The target is an outer membrane protein beta-barrel domain-containing protein from an unclassified Marinomonas.

Target sequence: MKILLLFMISFSHFLYADEETLESDVNDTFYLGGAFVTWNYDESGEVYSPISFEGIFDYELFNPLEISLRLGMGFGDAENEDVSNRTVGVDLYKLLYFKPYLSFEDARLYALFGYADYDISSNTKAQASGVSYGIGADYNLFDVSKLFIEWRTMPDNGAFELSSISIGLTLPY

Starting minibinder: DDPIELTVTFDDDDDIRLGRMTLRRGGRTVTLYALTLLDADGRIVDAVAGISFDDDDGPVALFDNELPDLDPRLRDRFESL

Here is the predicted structure of the unmutated complex.
Amino acid sequence: MKILLLFMISFSHFLYADEETLESDVNDTFYLGGAFVTWNYDESGEVYSPISFEGIFDYELFNPLEISLRLGMGFGDAENEDVSNRTVGVDLYKLLYFKPYLSFEDARLYALFGYADYDISSNTKAQASGVSYGIGADYNLFDVSKLFIEWRTMPDNGAFELSSISIGLTLPY
Amino acid sequence: DDPIELTVTFDDDDDIRLGRMTLRRGGRTVTLYALTLLDADGRIVDAVAGISFDDDDGPVALFDNELPDLDPRLRDRFESL
């Protein structure tokens, strides 16, 4: 509870500030970071690629398993060039994953399996929640921090498909 | 050992929203950039992502094959970083 509350408070400052700086405390158990996310929203061939920013909190349960908590918000809504009166955006979303990984020297391959809860803004508001999964890879920077790239798919309500590609940075905190 | 810092900034200027994340250790940096060109209703007209190392050479586009089709306003801002 207290760690989650601290994350929520810190993430709120992160989203509303012009600038936020985190300094690593060399703690290999906790990682904090962020990512820029591009989405692929596909509704019967109408494709929209909104963008979001996502805050990340990873906790090492034990080698080789992490838990990943994420909170994100839209960074811009998208149009489809063939559909003139519609935009799609990903609003506020929350993610919780198990993140098993395989380690190689300075890199890891990992999977995500967990739960997502998100809002879609479109001509009408939509919400979906359920199982989410994905895969990614990270590479050590400066020994202990990470650059990562990640693909994942989101639950849907039967009307659309939603997936994402993201790139981001994390550091031990 | 030098501390490791992550700095995140957001900047809106002339309908371009810029997100910047910099990972720094001493004199070494890695920076991720996301730029979106927005219309008056907040809709994405165009977007580009970039990465730079040590801030000396400016960013390179993550998807280089999209630069020729980039909106000139966004391209000029990206190249000015």

Every structure and binding effect described here is computed, not measured.

Which label fits the binder edits V8->I/T9->E/A34->P: beneficial, detrimental, or neutral?

Prediction: Strongly detrimental, so the starting design remains our baseline. In the binder's first strand, V8 pairs backbones with target E20 and rests on target F14 and F53, while T9 lies against target E19. In the third strand, A34 meets target F36. The variant cannot be placed reliably on the target. Proline may break its strand, glutamate may repel target E19, or isoleucine may crowd its site; this step cannot tell us which.

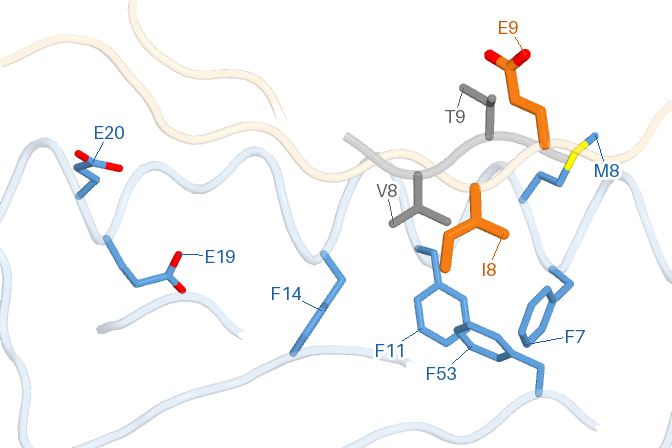
V8->I/T9->E near target F14, E19, E20 and F53, with old side chains gray, new ones orange and target residues blue. Each close-up shows one of several predicted models, with close polar atoms joined by dashes; some don't hold up in repeat predictions, and the text doesn't count them.

How does L6->I/L32->M stack up against the baseline on binding?

Prediction: Far behind it, and both edits are dropped. Binder L6 pairs backbones with target L22 and touches target G33, L169 and L171. Binder L32 nestles among target F36, L147, I167, G168 and L169. The replacements are still hydrophobic, yet no convincing complex emerges, suggesting that shape matters at one or both sites.

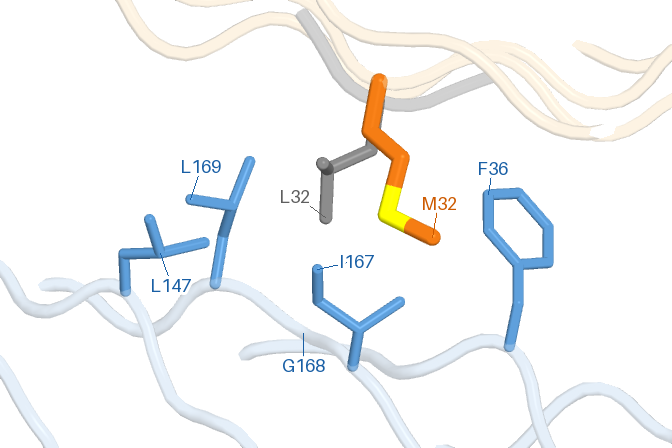
L32->M, overlaid on the baseline's pose, among target F36, L147, I167 and L169.

Does F10->I weaken the interaction between binder and target?

Prediction: No, it is essentially unaffected, and we keep F10. This first-strand residue forms a backbone hydrogen bond with target D18 and leans on target F53 and F75. Isoleucine retains only the F75 contact but adds target F14, which may compensate.

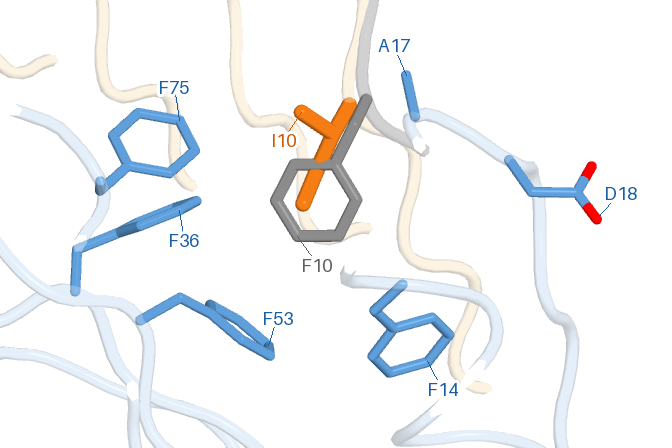
F10->I near target F14, D18, F53 and F75.

Can E5->T be regarded as beneficial for engaging the target?

Prediction: Yes, and it enters the baseline. Binder E5, in the first strand, holds a negative charge close to target E23. Threonine touches target T21 and E23 without that charge. Relief of repulsion is a likely explanation, perhaps helped by threonine's preference for strands. Next door, binder I4 gains contact with target S24 and leaves target L171.

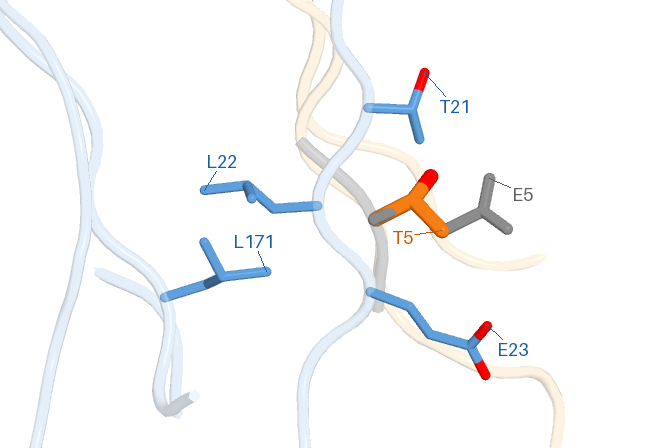
E5->T beside target T21, L22 and E23.

After V30->A/R43->N, does the binder attach better than before?

Prediction: No, about as before, so the baseline stands. In the third strand, binder V30 sits against target L141, which alanine only grazes. In a loop, binder R43 forms a salt bridge with target E79; asparagine substitutes a hydrogen bond and still reaches target T87. New contacts elsewhere, including binder I51 with target L147, may offset the losses.

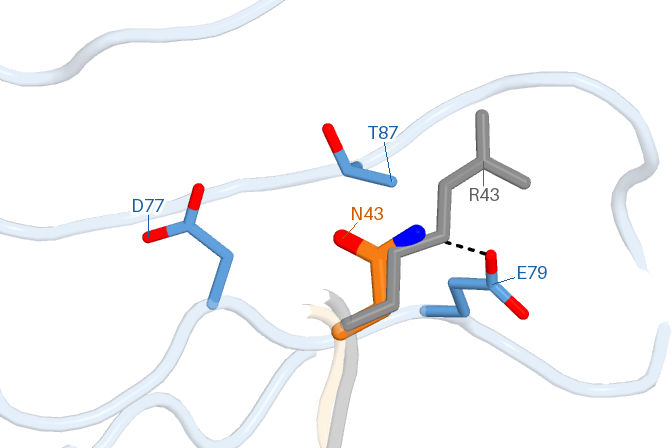
R43->N near target D77, E79 and T87.

Is I4->G/L23->I/V30->A beneficial, detrimental, or neutral?

Prediction: Highly detrimental, and none is kept. Glycine at binder loop position 4 loses the backbone hydrogen bond to target S24, and binder P3 and T5 come away from target E23. In the second strand, I23 keeps target F142 and L169 but trades target L141 and S145 for L171. Binder A30 shifts to target F142. Since V30->A was tolerated in the previous combination, suspicion falls on glycine's flexibility or isoleucine's branching, though neither is isolated.

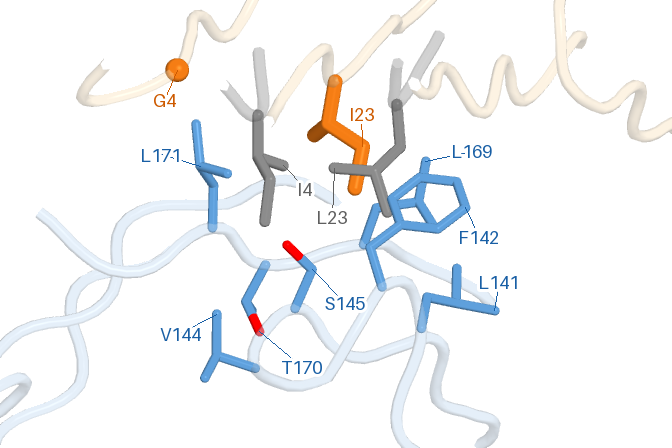
I4->G/L23->I near target L141, F142, S145, L169 and L171.

Where does G19->F/M21->F stand against the baseline?

Prediction: Far behind, so we discard it. Both positions lie in the binder's second strand. G19 skims target F36 and F75, while M21 lies across target G34, A35, F36 and F53. The variant has no dependable bound arrangement, perhaps because there is too little room for one or both rings.

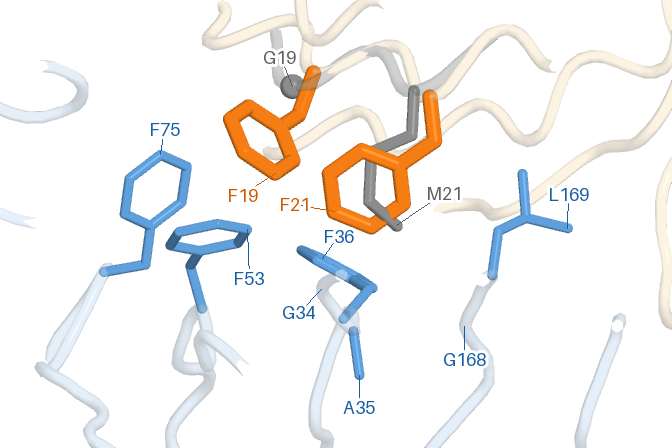
G19->F/M21->F near target G34, A35, F36, F53 and F75.

Does D11->E weaken the interaction?

Prediction: No, it is essentially unchanged, and D11 stays. Neither acid makes lasting contact with the target from this first-strand position, so the extra length appears to have nothing to act on.

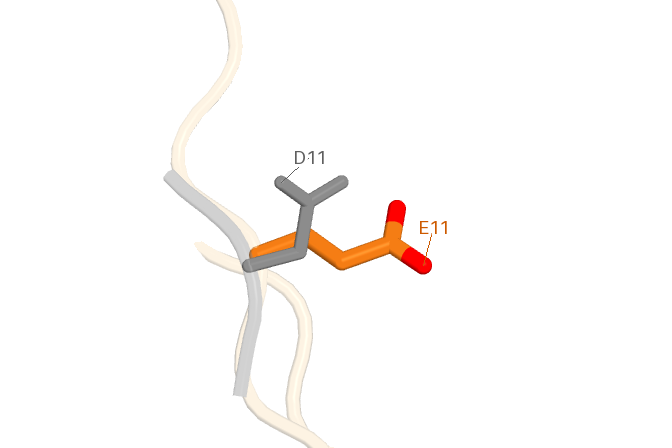
D11->E, with no target residue close enough to draw.

Can we count M21->P/Y33->K as beneficial for engagement?

Prediction: No, it is severely detrimental, and the baseline holds. Binder M21 covers target G34 through F36 and F53, whereas third-strand Y33 only brushes target F36. The variant finds no trustworthy placement. Proline lacks the backbone hydrogen used in strand pairing, making it a plausible cause, but lysine could contribute too.

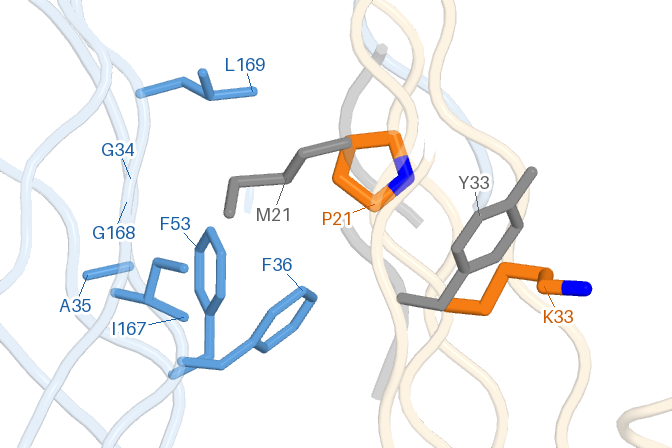
M21->P/Y33->K, overlaid on the baseline's pose, near target G34, A35, F36 and F53.

Would you say the binder attaches better after T29->S?

Prediction: No, about as before, and the baseline is unchanged. Either side chain at this third-strand position makes only glancing contact with target F142, so threonine's methyl group seems dispensable.

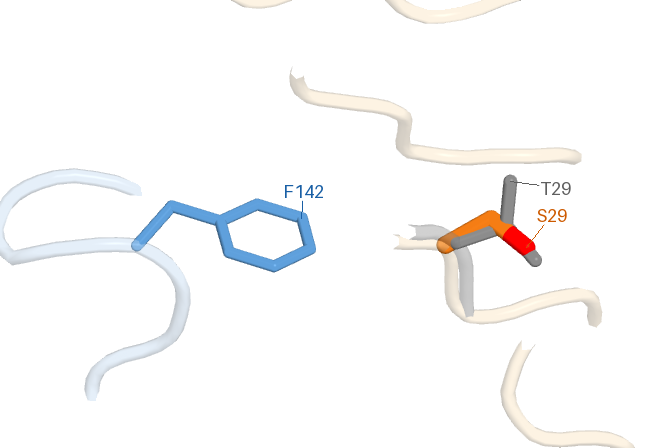
T29->S beside target F142.

Which describes I4->N/V30->L: beneficial, detrimental, or neutral?

Prediction: Neutral, and neither edit is adopted. Binder N4 keeps the backbone pairing with target S24, adds hydrogen bonds to target S24, S145 and the F142 backbone, and touches target V144. Binder L30 reaches target L169 as well as L141, while binder T5 loses target T21. The added contacts bring no clear gain, possibly because asparagine must give up bonds to water to make them.

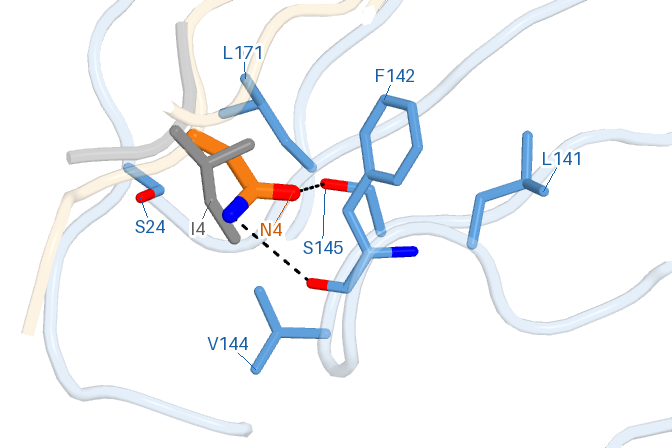
I4->N near target S24, F142, V144 and S145.

How does T29->S/A47->Q/A49->L compare with the baseline on binding?

Prediction: Ahead of it, and all three edits carry forward. In the fourth strand, binder A47 scarcely reaches target I51; glutamine rests on it and hydrogen bonds to the backbone of target S49. Binder L49 brushes target F36 and I51, where alanine had no stable contact, and S29 still grazes target F142. Elsewhere, binder A34 gains target F75 and binder I44 loses target I51. Because T29->S alone was neutral, the benefit probably comes from one or both fourth-strand edits.

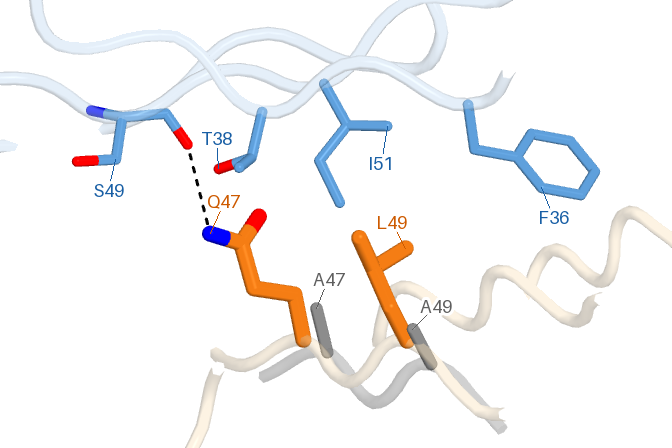
A47->Q/A49->L near target F36, T38, S49 and I51.

Does I4->V/D69->N weaken the binder's hold on the target?

Prediction: No, the interaction tightens, and this becomes the baseline. Like isoleucine, binder V4 pairs backbones with target S24 and touches target F142. It adds another hydrogen bond to S24 and contact with target V144. Binder loop position 69 has no persistent target contact before or after. The smaller valine may fit better, but N4 made similar contacts without a gain, so removing the charge at 69 may also matter.

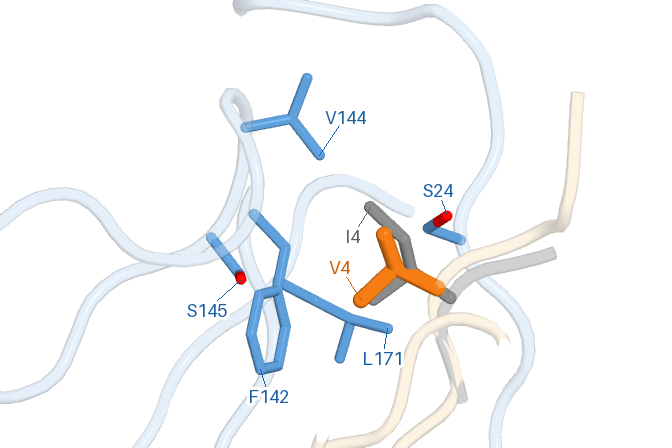
I4->V near target S24, F142 and V144.

Can D11->E/T36->M be considered beneficial for engagement?

Prediction: No, it is inconsequential, and we keep the baseline. Binder position 11 still has no steady partner. In the third strand, M36 settles against target I51 and F75, which threonine only skimmed. The contacts do not explain why this closer fit brings no benefit.

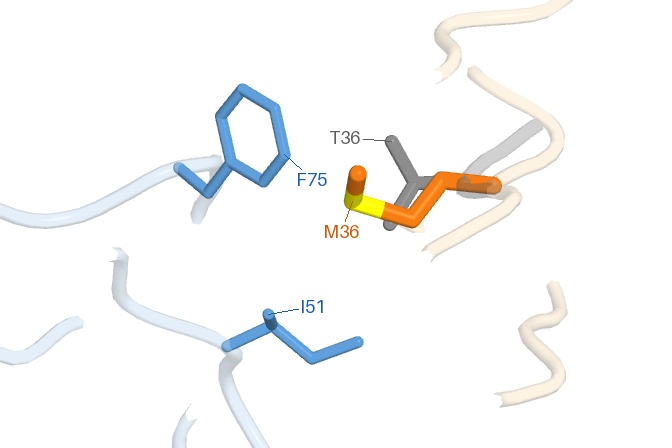
T36->M beside target I51 and F75.

With D55->P, does the binder attach better than before?

Prediction: No, about the same, so D55 stays. Neither residue holds a contact with the target. This proline sits in a binder loop, which probably accommodates it more easily than an interface strand would.

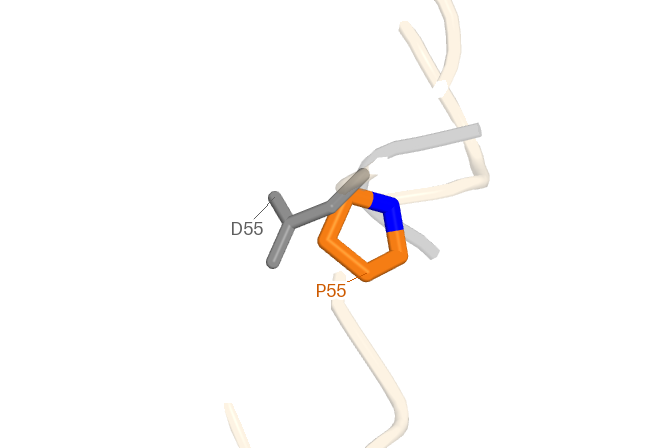
D55->P, with no target residue near enough to show.

The best design overall carries I4->V/E5->T/T29->S/A47->Q/A49->L/D69->N. It is predicted to bind far better than the start, with a confidently modelled interface.

Final sequence: DDPVTLTVTFDDDDDIRLGRMTLRRGGRSVTLYALTLLDADGRIVDQVLGISFDDDDGPVALFDNELPNLDPRLRDRFESL

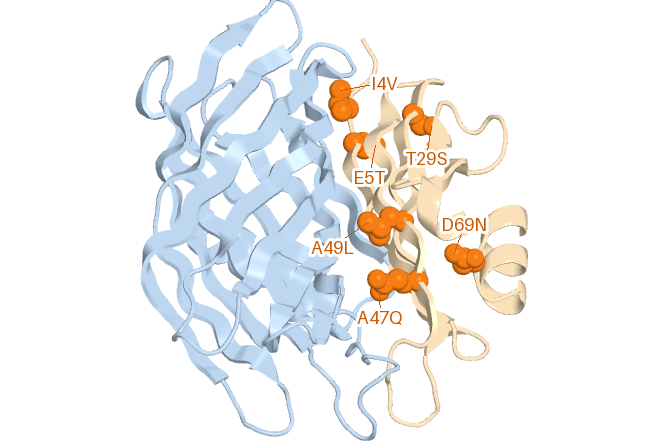
The whole final complex, with the target pale blue, the binder pale orange and side chains that differ from the start as orange spheres.

What, then, does this target want from a binder? The predictions favor backbone pairing between binder positions 4, 6, 8 and 10 and target S24, L22, E20 and D18. Along that edge, they favor uncharged threonine at 5, opposite target E23, and accommodate a compact valine at 4.

The modelled hydrophobic center uses binder L6, V8, M21, L23 and L32, with a small alanine at 34, to cover the surface around target F36, F53, L141 and L169. Binder position 10 accepts phenylalanine or isoleucine. At the rim, polar side chains find partners: binder R25 with target D143, R43 or N43 with target E79, and Q47 with the target S49 backbone.

The predictions argue against an acid beside target E23. They also caution against proline in interface strands, glycine at binder position 4, aromatic rings at 19 and 21, and reshaping the central leucines, although each of those warnings rests on edits made in combination.